Mutating a minibinder against a Pseudomonas DUF551 protein

The starting design was an 82-residue minibinder that laid a strand and a helix against its target, a DUF551 domain-containing protein from Pseudomonas. All structures and binding effects described here were predicted by computation, and none was measured.

Target sequence: MSEWIKCSDRLPETPVNSDTTFIVAVYRSRTYKTYVFAAEWLNEKLLNTDDDEQPEEGTPFTGWYSLEPHDDFDEYWMPLIDSGSGDEVTHWQPMPSPPGTQP

Starting binder: MLRRRRSSYRLRVYYEFDEDGDIRFYLQVPPDISLEQAKAVVEVFKRFYESQGYDVEEVEEEADDDYLDVIYYARERRRRRR

In silico complex, binder last:
């Protein structure tokens, strides 16, 4: 059984240019409560932006995101925390593995 | 080169509040995630919400060969489960 890891202690160690699903605990400022759900950690994942002068290969992003459906893009990533909301990803843990199937 | 269409085979867990402040969370299990792993994920959420004073119960389940969609309801304490 996995235990919660404080984001202030350490963040996920994942391959460069990757996205990985974790279980996260998020403090919501509007309710003063913590909620848990699944989210993705991006580690310098190259993505295109609306910036007119973005590099041809993309711009790296690191942090907590959610993958959203989109009509035009295979991948559409939204930051998990709205800027200025007061919400915070406080803890994370790896997806638990069933017995004998951990890669 | 560029992948034309990408199927997202990701475990999705998201939530919404009802008008009473109870939490309804949805587990969508893609075909490459085993039932046993899905149960392990649910156990993490159940343990967390119970520790916060919620009673957690499964209220809806729809499964086929390709997907398992499960809805859980975390009700803020009127009574804790024993």
């Amino acid at each position: 059984m996995s235990e919660w890891i404080k984001c202030s202690d350490r963040l996920p160690e994942t391959p460069v240019n990757s996205d990985t699903t974790f279980i996260v605990a998020v403090y919501r400022s509007r309710t003063y409560k913590t909620y848990v759900f699944a989210a993705e950690w991006l580690n310098e994942k190259l993505l295109n932006t609306d910036d007119d002068e973005q590099p041809e290969e993309g711009t790296p992003f690191t942090g907590w995101y959610s993958l959203e459906p989109h009509d035009d893009f295979d991948e559409y990533w939204m930051p998990l925390i709205d800027s200025g909301s007061g919400d915070e990803v406080t803890h994370w843990q790896p997806m638990p593995s069933p017995p004998g199937t951990q890669p | 080169m560029l992948r034309r269409r990408r199927s997202s085979y990701r475990l999705r867990v998201y939530y919404e509040f009802d008008e009473d402040g109870d939490i309804r969370f949805y587990l969508q299990v893609p075909p490459d995630i085993s039932l046993e792993q899905a149960k392990a994920v649910v156990e993490v959420f159940k343990r967390f919400y119970e520790s916060q004073g919620y009673d957690v119960e499964e209220v809806e389940e729809e499964a086929d060969d390709d997907y398992l969609d499960v809805i859980y309801y975390a009700r803020e304490r009127r009574r804790r489960r024993r």

The binder's first strand ran beside the target strand that carries Y35, F37 and A38, with a backbone hydrogen bond joining binder V13 to target A38. Its helix stretched from target P96 and P98 across a hydrophobic surface formed by target I23, V36 and F37. In the loop before the first strand, binder R10 made a salt bridge with target D19. Each variant was made from, and compared with, the best design up to that point, called the parent.

1. The mutation F17→E replaced a phenylalanine on the binder's first strand that lay against target Y35. Predicted affinity increased, and the variant became the parent. The glutamate kept that contact, added a hydrogen bond to the same tyrosine and formed a salt bridge with target K33. A carboxylate probably suited this spot because it could engage both a hydroxyl and a positive charge.

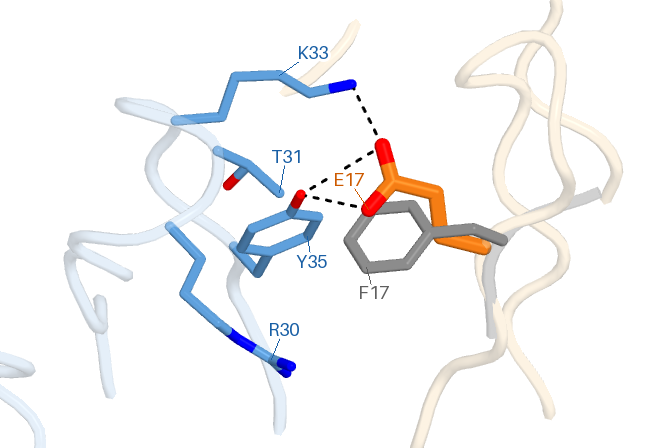
F17→E beside target K33 and Y35, with the old side chain in gray, the new one in orange and target residues in blue. Dashes in these pictures mark polar contacts in a single prediction; the description keeps to bonds found in a majority of the models.

2. Two helix mutations, K39→E and V41→I, came together. Binder K39 had no persistent partner on the target, while V41 rested on target M95 and P96. The variant was predicted to bind better, and both mutations were carried forward. E39 stayed off the interface, and I41 touched the same residues as the valine. Its extra carbon may have fitted them more snugly, or the charge reversal may have helped indirectly, but the two effects were not separated.

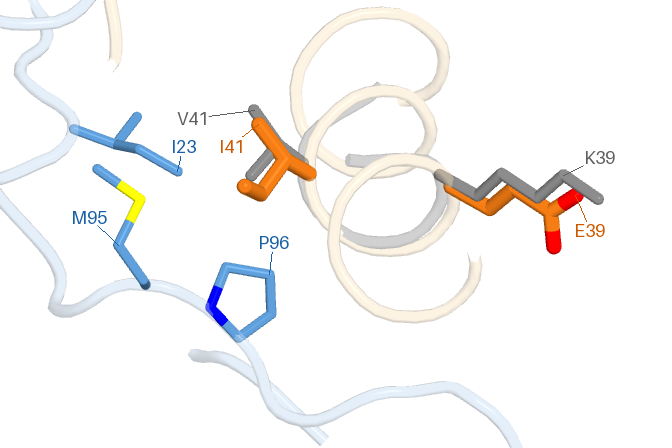
V41→I and K39→E, with target I23, M95 and P96.

3. V13→A shortened a first-strand residue that touched target F37 and A38 and shared a backbone hydrogen bond with the latter. Predicted affinity was about the same, and the parent was kept. Alanine retained the bond and the contact with A38 but no longer reached F37, and binder L11 lost touch with target M95. The backbone pairing seemed to matter more here than the valine's methyl groups.

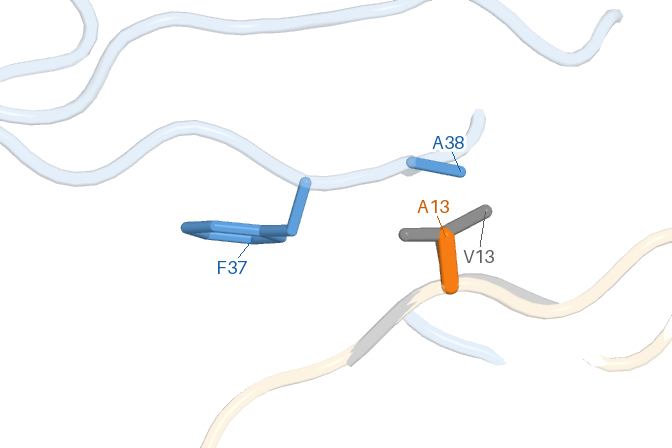
V13→A next to target F37 and A38.

4. On the binder's fourth strand, V70→L enlarged a residue with no lasting target contact. The mutation had little effect on predicted binding and was not retained. Leucine also stayed clear of the target, as one might expect of a conservative swap outside the interface.

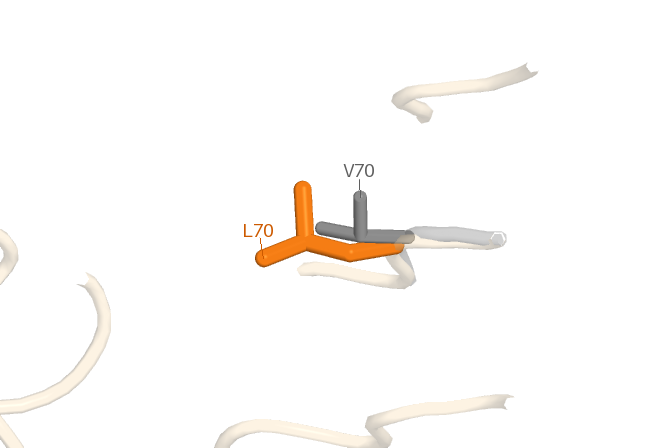
V70→L, with no target residue near enough to be drawn.

5. R10→Y was combined with Y15→M. In the parent, R10 paired with target D19 and leaned on L67 and W77, while Y15 hydrogen-bonded to target R28 and lay against Y35 and F37. This variant was predicted to bind worse and was dropped. Y10 touched target D19 and L67, with a hydrogen bond replacing the salt bridge, and M15 reached only target Y35. The backbone of binder G21 also lost its hydrogen bond to target K33. Contacts thinned at both mutated sites, so either could have been responsible.

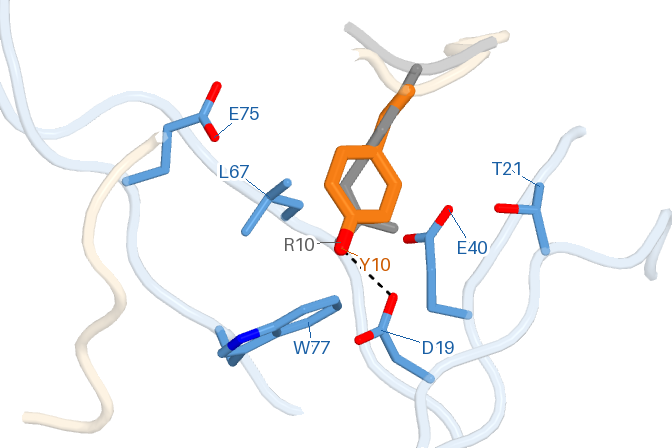
R10→Y among target D19, E40, L67 and W77.

6. I33→L altered a binder loop residue with no regular target contact, and V44→I a helix residue seated on target I23 and P96. Predicted affinity decreased, so the parent stood. L33 only grazed target M95, while I44 kept the valine's partners and added target Q93. Nearby, binder I41 exchanged its contact with target M95 for one with target I23. The larger side chain at 44 may have nudged the helix, though the loop mutation could also have contributed.

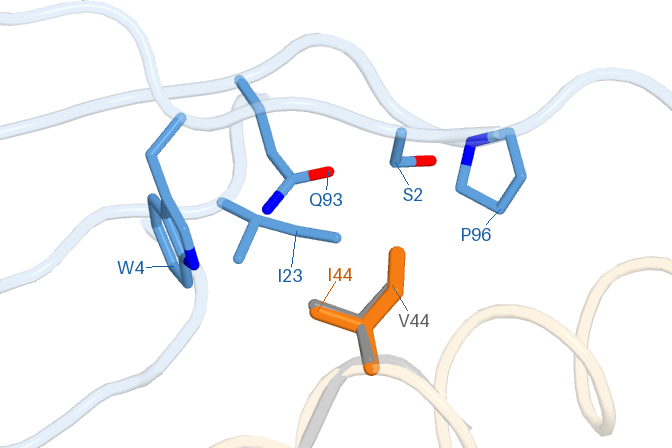
V44→I with target I23, Q93 and P96.

7. In the helix, A40→V added bulk where alanine met target P96. The variant was predicted to bind about as well as the parent, which stayed in place. Valine reached target P98 as well as P96, suggesting that this proline-rich stretch had room for a branched side chain but offered little in return.

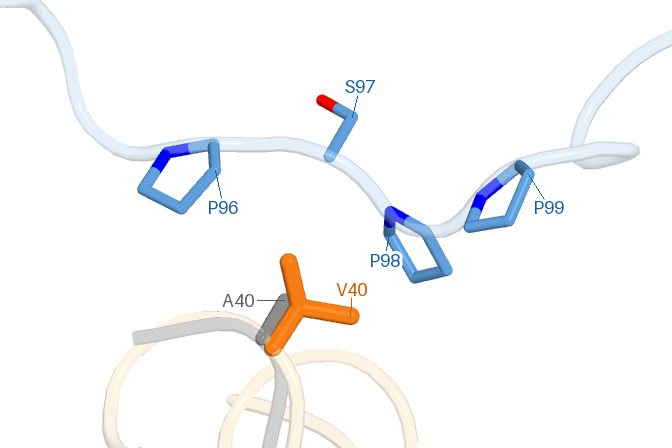
A40→V alongside target P96, S97, P98 and P99.

8. R10→Y was paired with S51→E, changing both the arginine that contacted target D19, L67 and W77 and a helix serine with no stable target partner. Together they were predicted to impair binding, and neither was kept. Y10 hydrogen-bonded to target D19 and touched E40, L67 and W77, while binder E51 remained off the interface. Binder F48 gained a contact with target Y35, but the backbone bond between binder V13 and target A38 disappeared. Disturbed strand pairing was a plausible cause, although it could not be assigned to either mutation.

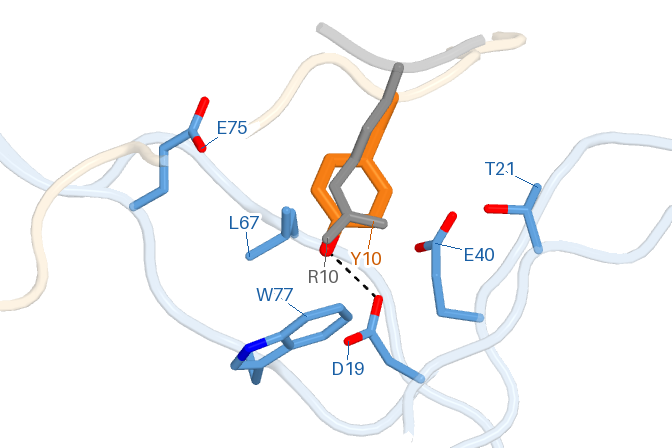
R10→Y and the surrounding target residues, including D19, E40, L67 and W77.

9. Near the binder's N terminus, R6→K changed a loop arginine that had no consistent contact with the target. Predicted affinity hardly moved, and the parent was retained. Lysine preserved the charge and likewise found no partner.

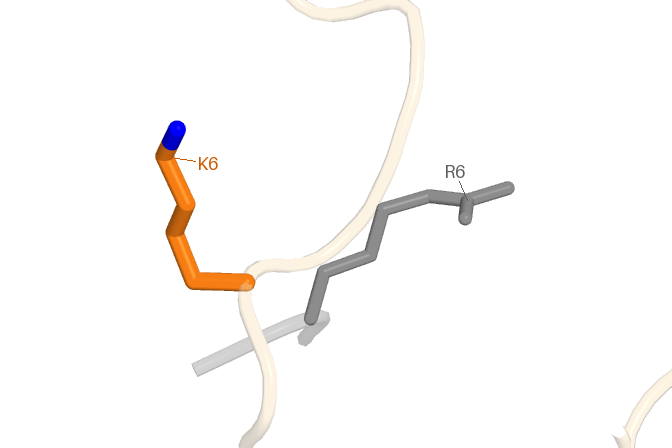
R6→K, with no target residue within drawing range.

10. R5→Q removed the charge from the neighbouring arginine, which also lacked a settled target contact. Predicted binding was essentially unchanged, and the mutation was left behind. The glutamine brushed target F73 and D74, apparently too lightly to matter.

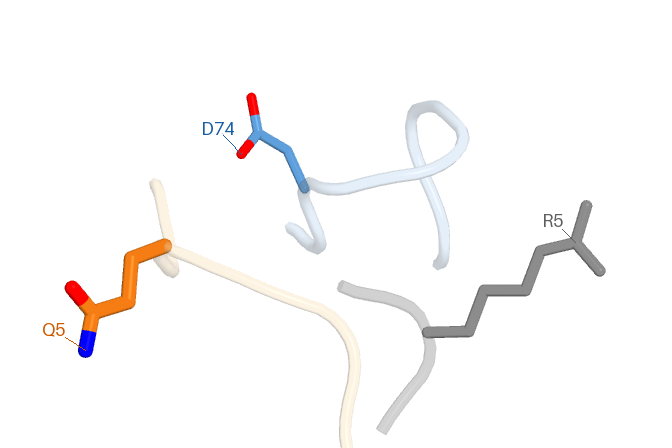
R5→Q near target D74, with the old binder superimposed on the new pose.

11. R10→H, on its own, replaced the arginine that bridged to target D19 and rested against L67 and W77. The variant roughly matched the parent in predicted affinity and did not replace it. Histidine hydrogen-bonded to target E40 and touched both E40 and L67, while binder R12 gained a salt bridge with target E68. These new polar contacts may have made up for the lost pairing with D19.

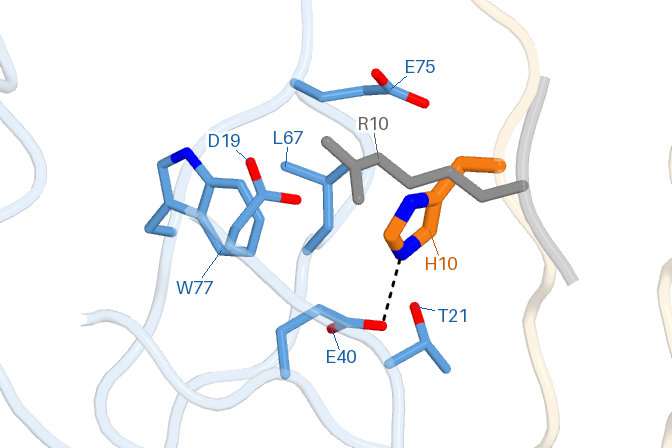
R10→H with target D19, E40, L67 and W77.

12. R10→Y and V44→I were then combined, at the loop position facing target D19, L67 and W77 and the helix position over target I23 and P96. Predicted affinity fell, and the pair was discarded. Y10 kept the arginine's neighbours and added target E40, but held D19 by a hydrogen bond in place of the salt bridge. I44 extended its reach to target S2 and Q93. The added contacts perhaps failed to offset the lost charge pairing or some crowding under the helix.

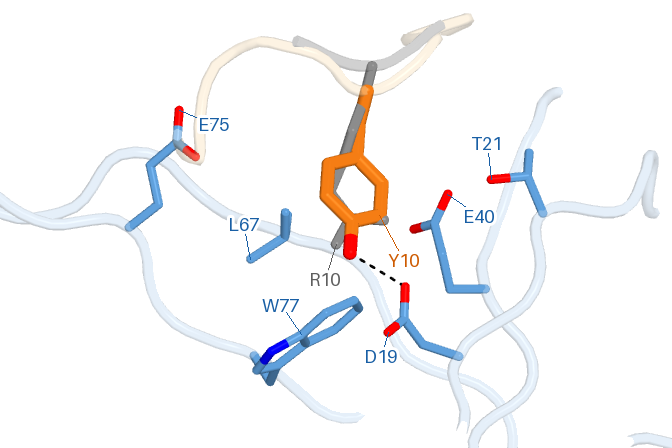
R10→Y facing target D19, E40, L67 and W77.

13. Y15→M with V44→I changed the tyrosine that engaged target R28, Y35 and F37, along with the valine on target I23 and P96. The combination was predicted to bind worse and was set aside. M15 still touched both aromatic rings, and I44 again added target Q93, but the hydrogen bond to target R28 was gone, as was that from binder G21 to target K33. Both variants containing methionine lost these bonds, making them a reasonable suspect. However, Y15→M, V44→I and R10→Y were never tested singly.

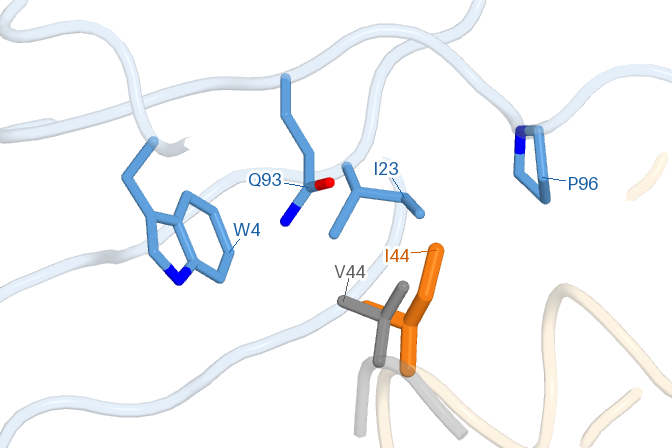
V44→I amid target W4, I23, Q93 and P96.

14. V13→F put an aromatic ring where valine had touched target F37 and A38. The mutation was predicted to impair binding and was not adopted. Phenylalanine preserved the backbone hydrogen bond and the F37 contact but no longer nestled against A38. Since alanine had been tolerated, the ring was probably too bulky to sit well where the strands met.

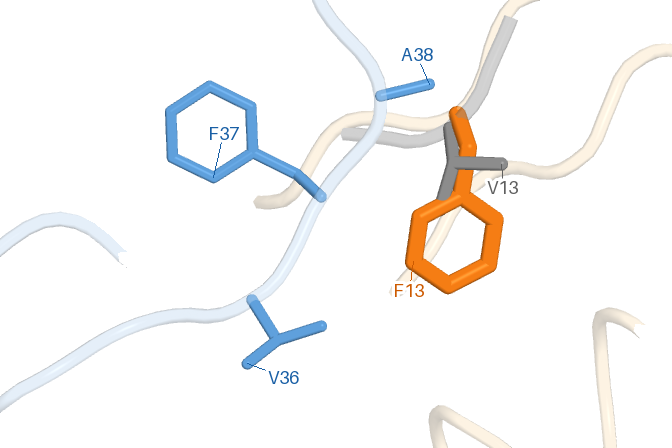
V13→F against target V36, F37 and A38.

15. F48→K introduced a charge at a helix position that covered target T34 and V36. Predicted affinity decreased sharply, and the parent was kept. The variant could not be placed reliably on the target, so its contacts were unknown. Lysine would presumably cover this largely nonpolar patch poorly, and burying its charge would be costly.

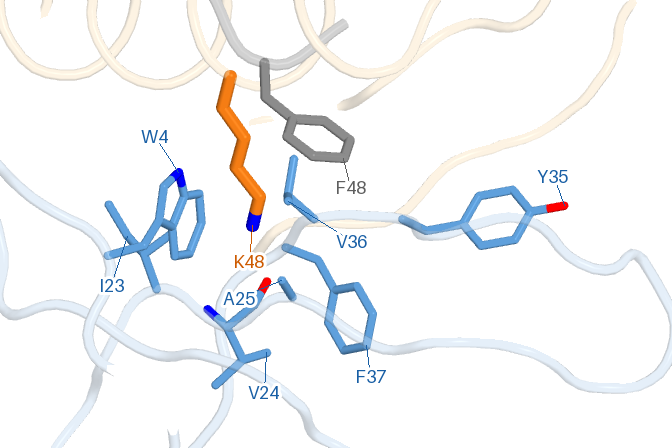
F48→K near target I23, Y35, V36 and F37, with the variant superimposed on the parent's pose.

16. L11→Y changed the binder loop leucine that lay against target M95. This variant was predicted to bind far worse and went no further. Tyrosine still touched M95 and also reached target T21, so the contacts did not explain the loss. A rigid ring with a polar tip may simply have fitted less well than leucine.

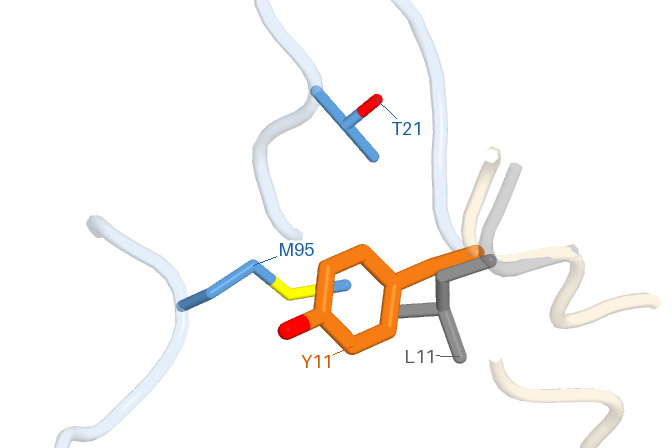
L11→Y beside target T21 and M95.

17. Y15→W enlarged the first-strand tyrosine that hydrogen-bonded to target R28 and sat against Y35 and F37. A large drop in predicted affinity followed, leaving the parent in place. Tryptophan touched the same residues but made no hydrogen bond to R28. As with methionine, the missing hydroxyl was a likely factor, and the wider ring may have added strain.

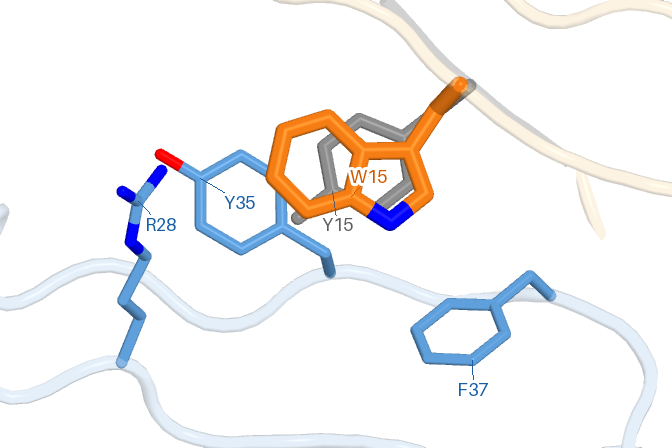
Y15→W with target R28, Y35 and F37.

18. F45→Y and Y49→F in effect moved a hydroxyl from one helix residue to another. F45 had rested on target I23, V36 and F37, while Y49 touched target V36 and hydrogen-bonded to its backbone. The exchange was predicted to impair binding severely and was rejected. No dependable model of the complex emerged. Y45 would have brought a polar group onto a hydrophobic patch, and F49 could not have made the hydrogen bond, so either or both may have been to blame.

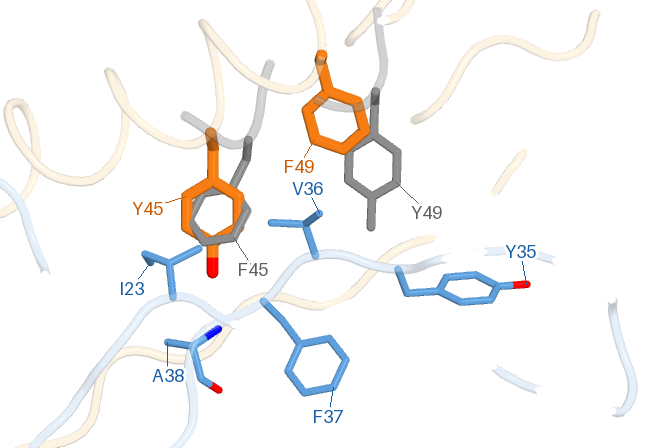
F45→Y and Y49→F, with target I23, V36 and F37.

The best design overall was variant 2, which carried F17→E, K39→E and V41→I. It was predicted to bind far better than the starting design, and its interface was modelled with confidence.

Final binder: MLRRRRSSYRLRVYYEEDEDGDIRFYLQVPPDISLEQAEAIVEVFKRFYESQGYDVEEVEEEADDDYLDVIYYARERRRRRR

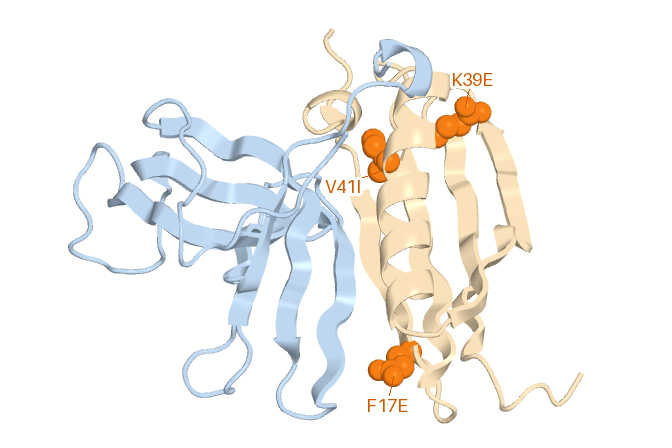
The whole final complex, with the target in pale blue, the binder in pale orange and the side chains that differ from the start as orange spheres.

Along the target's strand, the predictions favored backbone pairing with A38 through a small residue at binder position 13, valine or alanine. They also favored tyrosine at 15, to meet target R28, Y35 and F37, and glutamate at 17, to engage target K33 and Y35. In the preceding loop, leucine suited position 11 beside target M95, and either arginine or histidine served at 10.

On the helix, the preferred design kept F45 and F48 on the hydrophobic surface around target V36, with Y49 bonded to that residue's backbone. Aliphatic side chains faced target P96: alanine or valine at 40, valine at 44, and isoleucine at 41, which was tested only together with E39.

The predictions argued against large rings at binder positions 11 and 13, tryptophan at 15, lysine at 48 and shifting the hydroxyl from 49 to 45. They also disfavored every combination containing R10→Y, Y15→M or V44→I. On this target, they rewarded matching each site's size and polarity more reliably than reaching additional residues.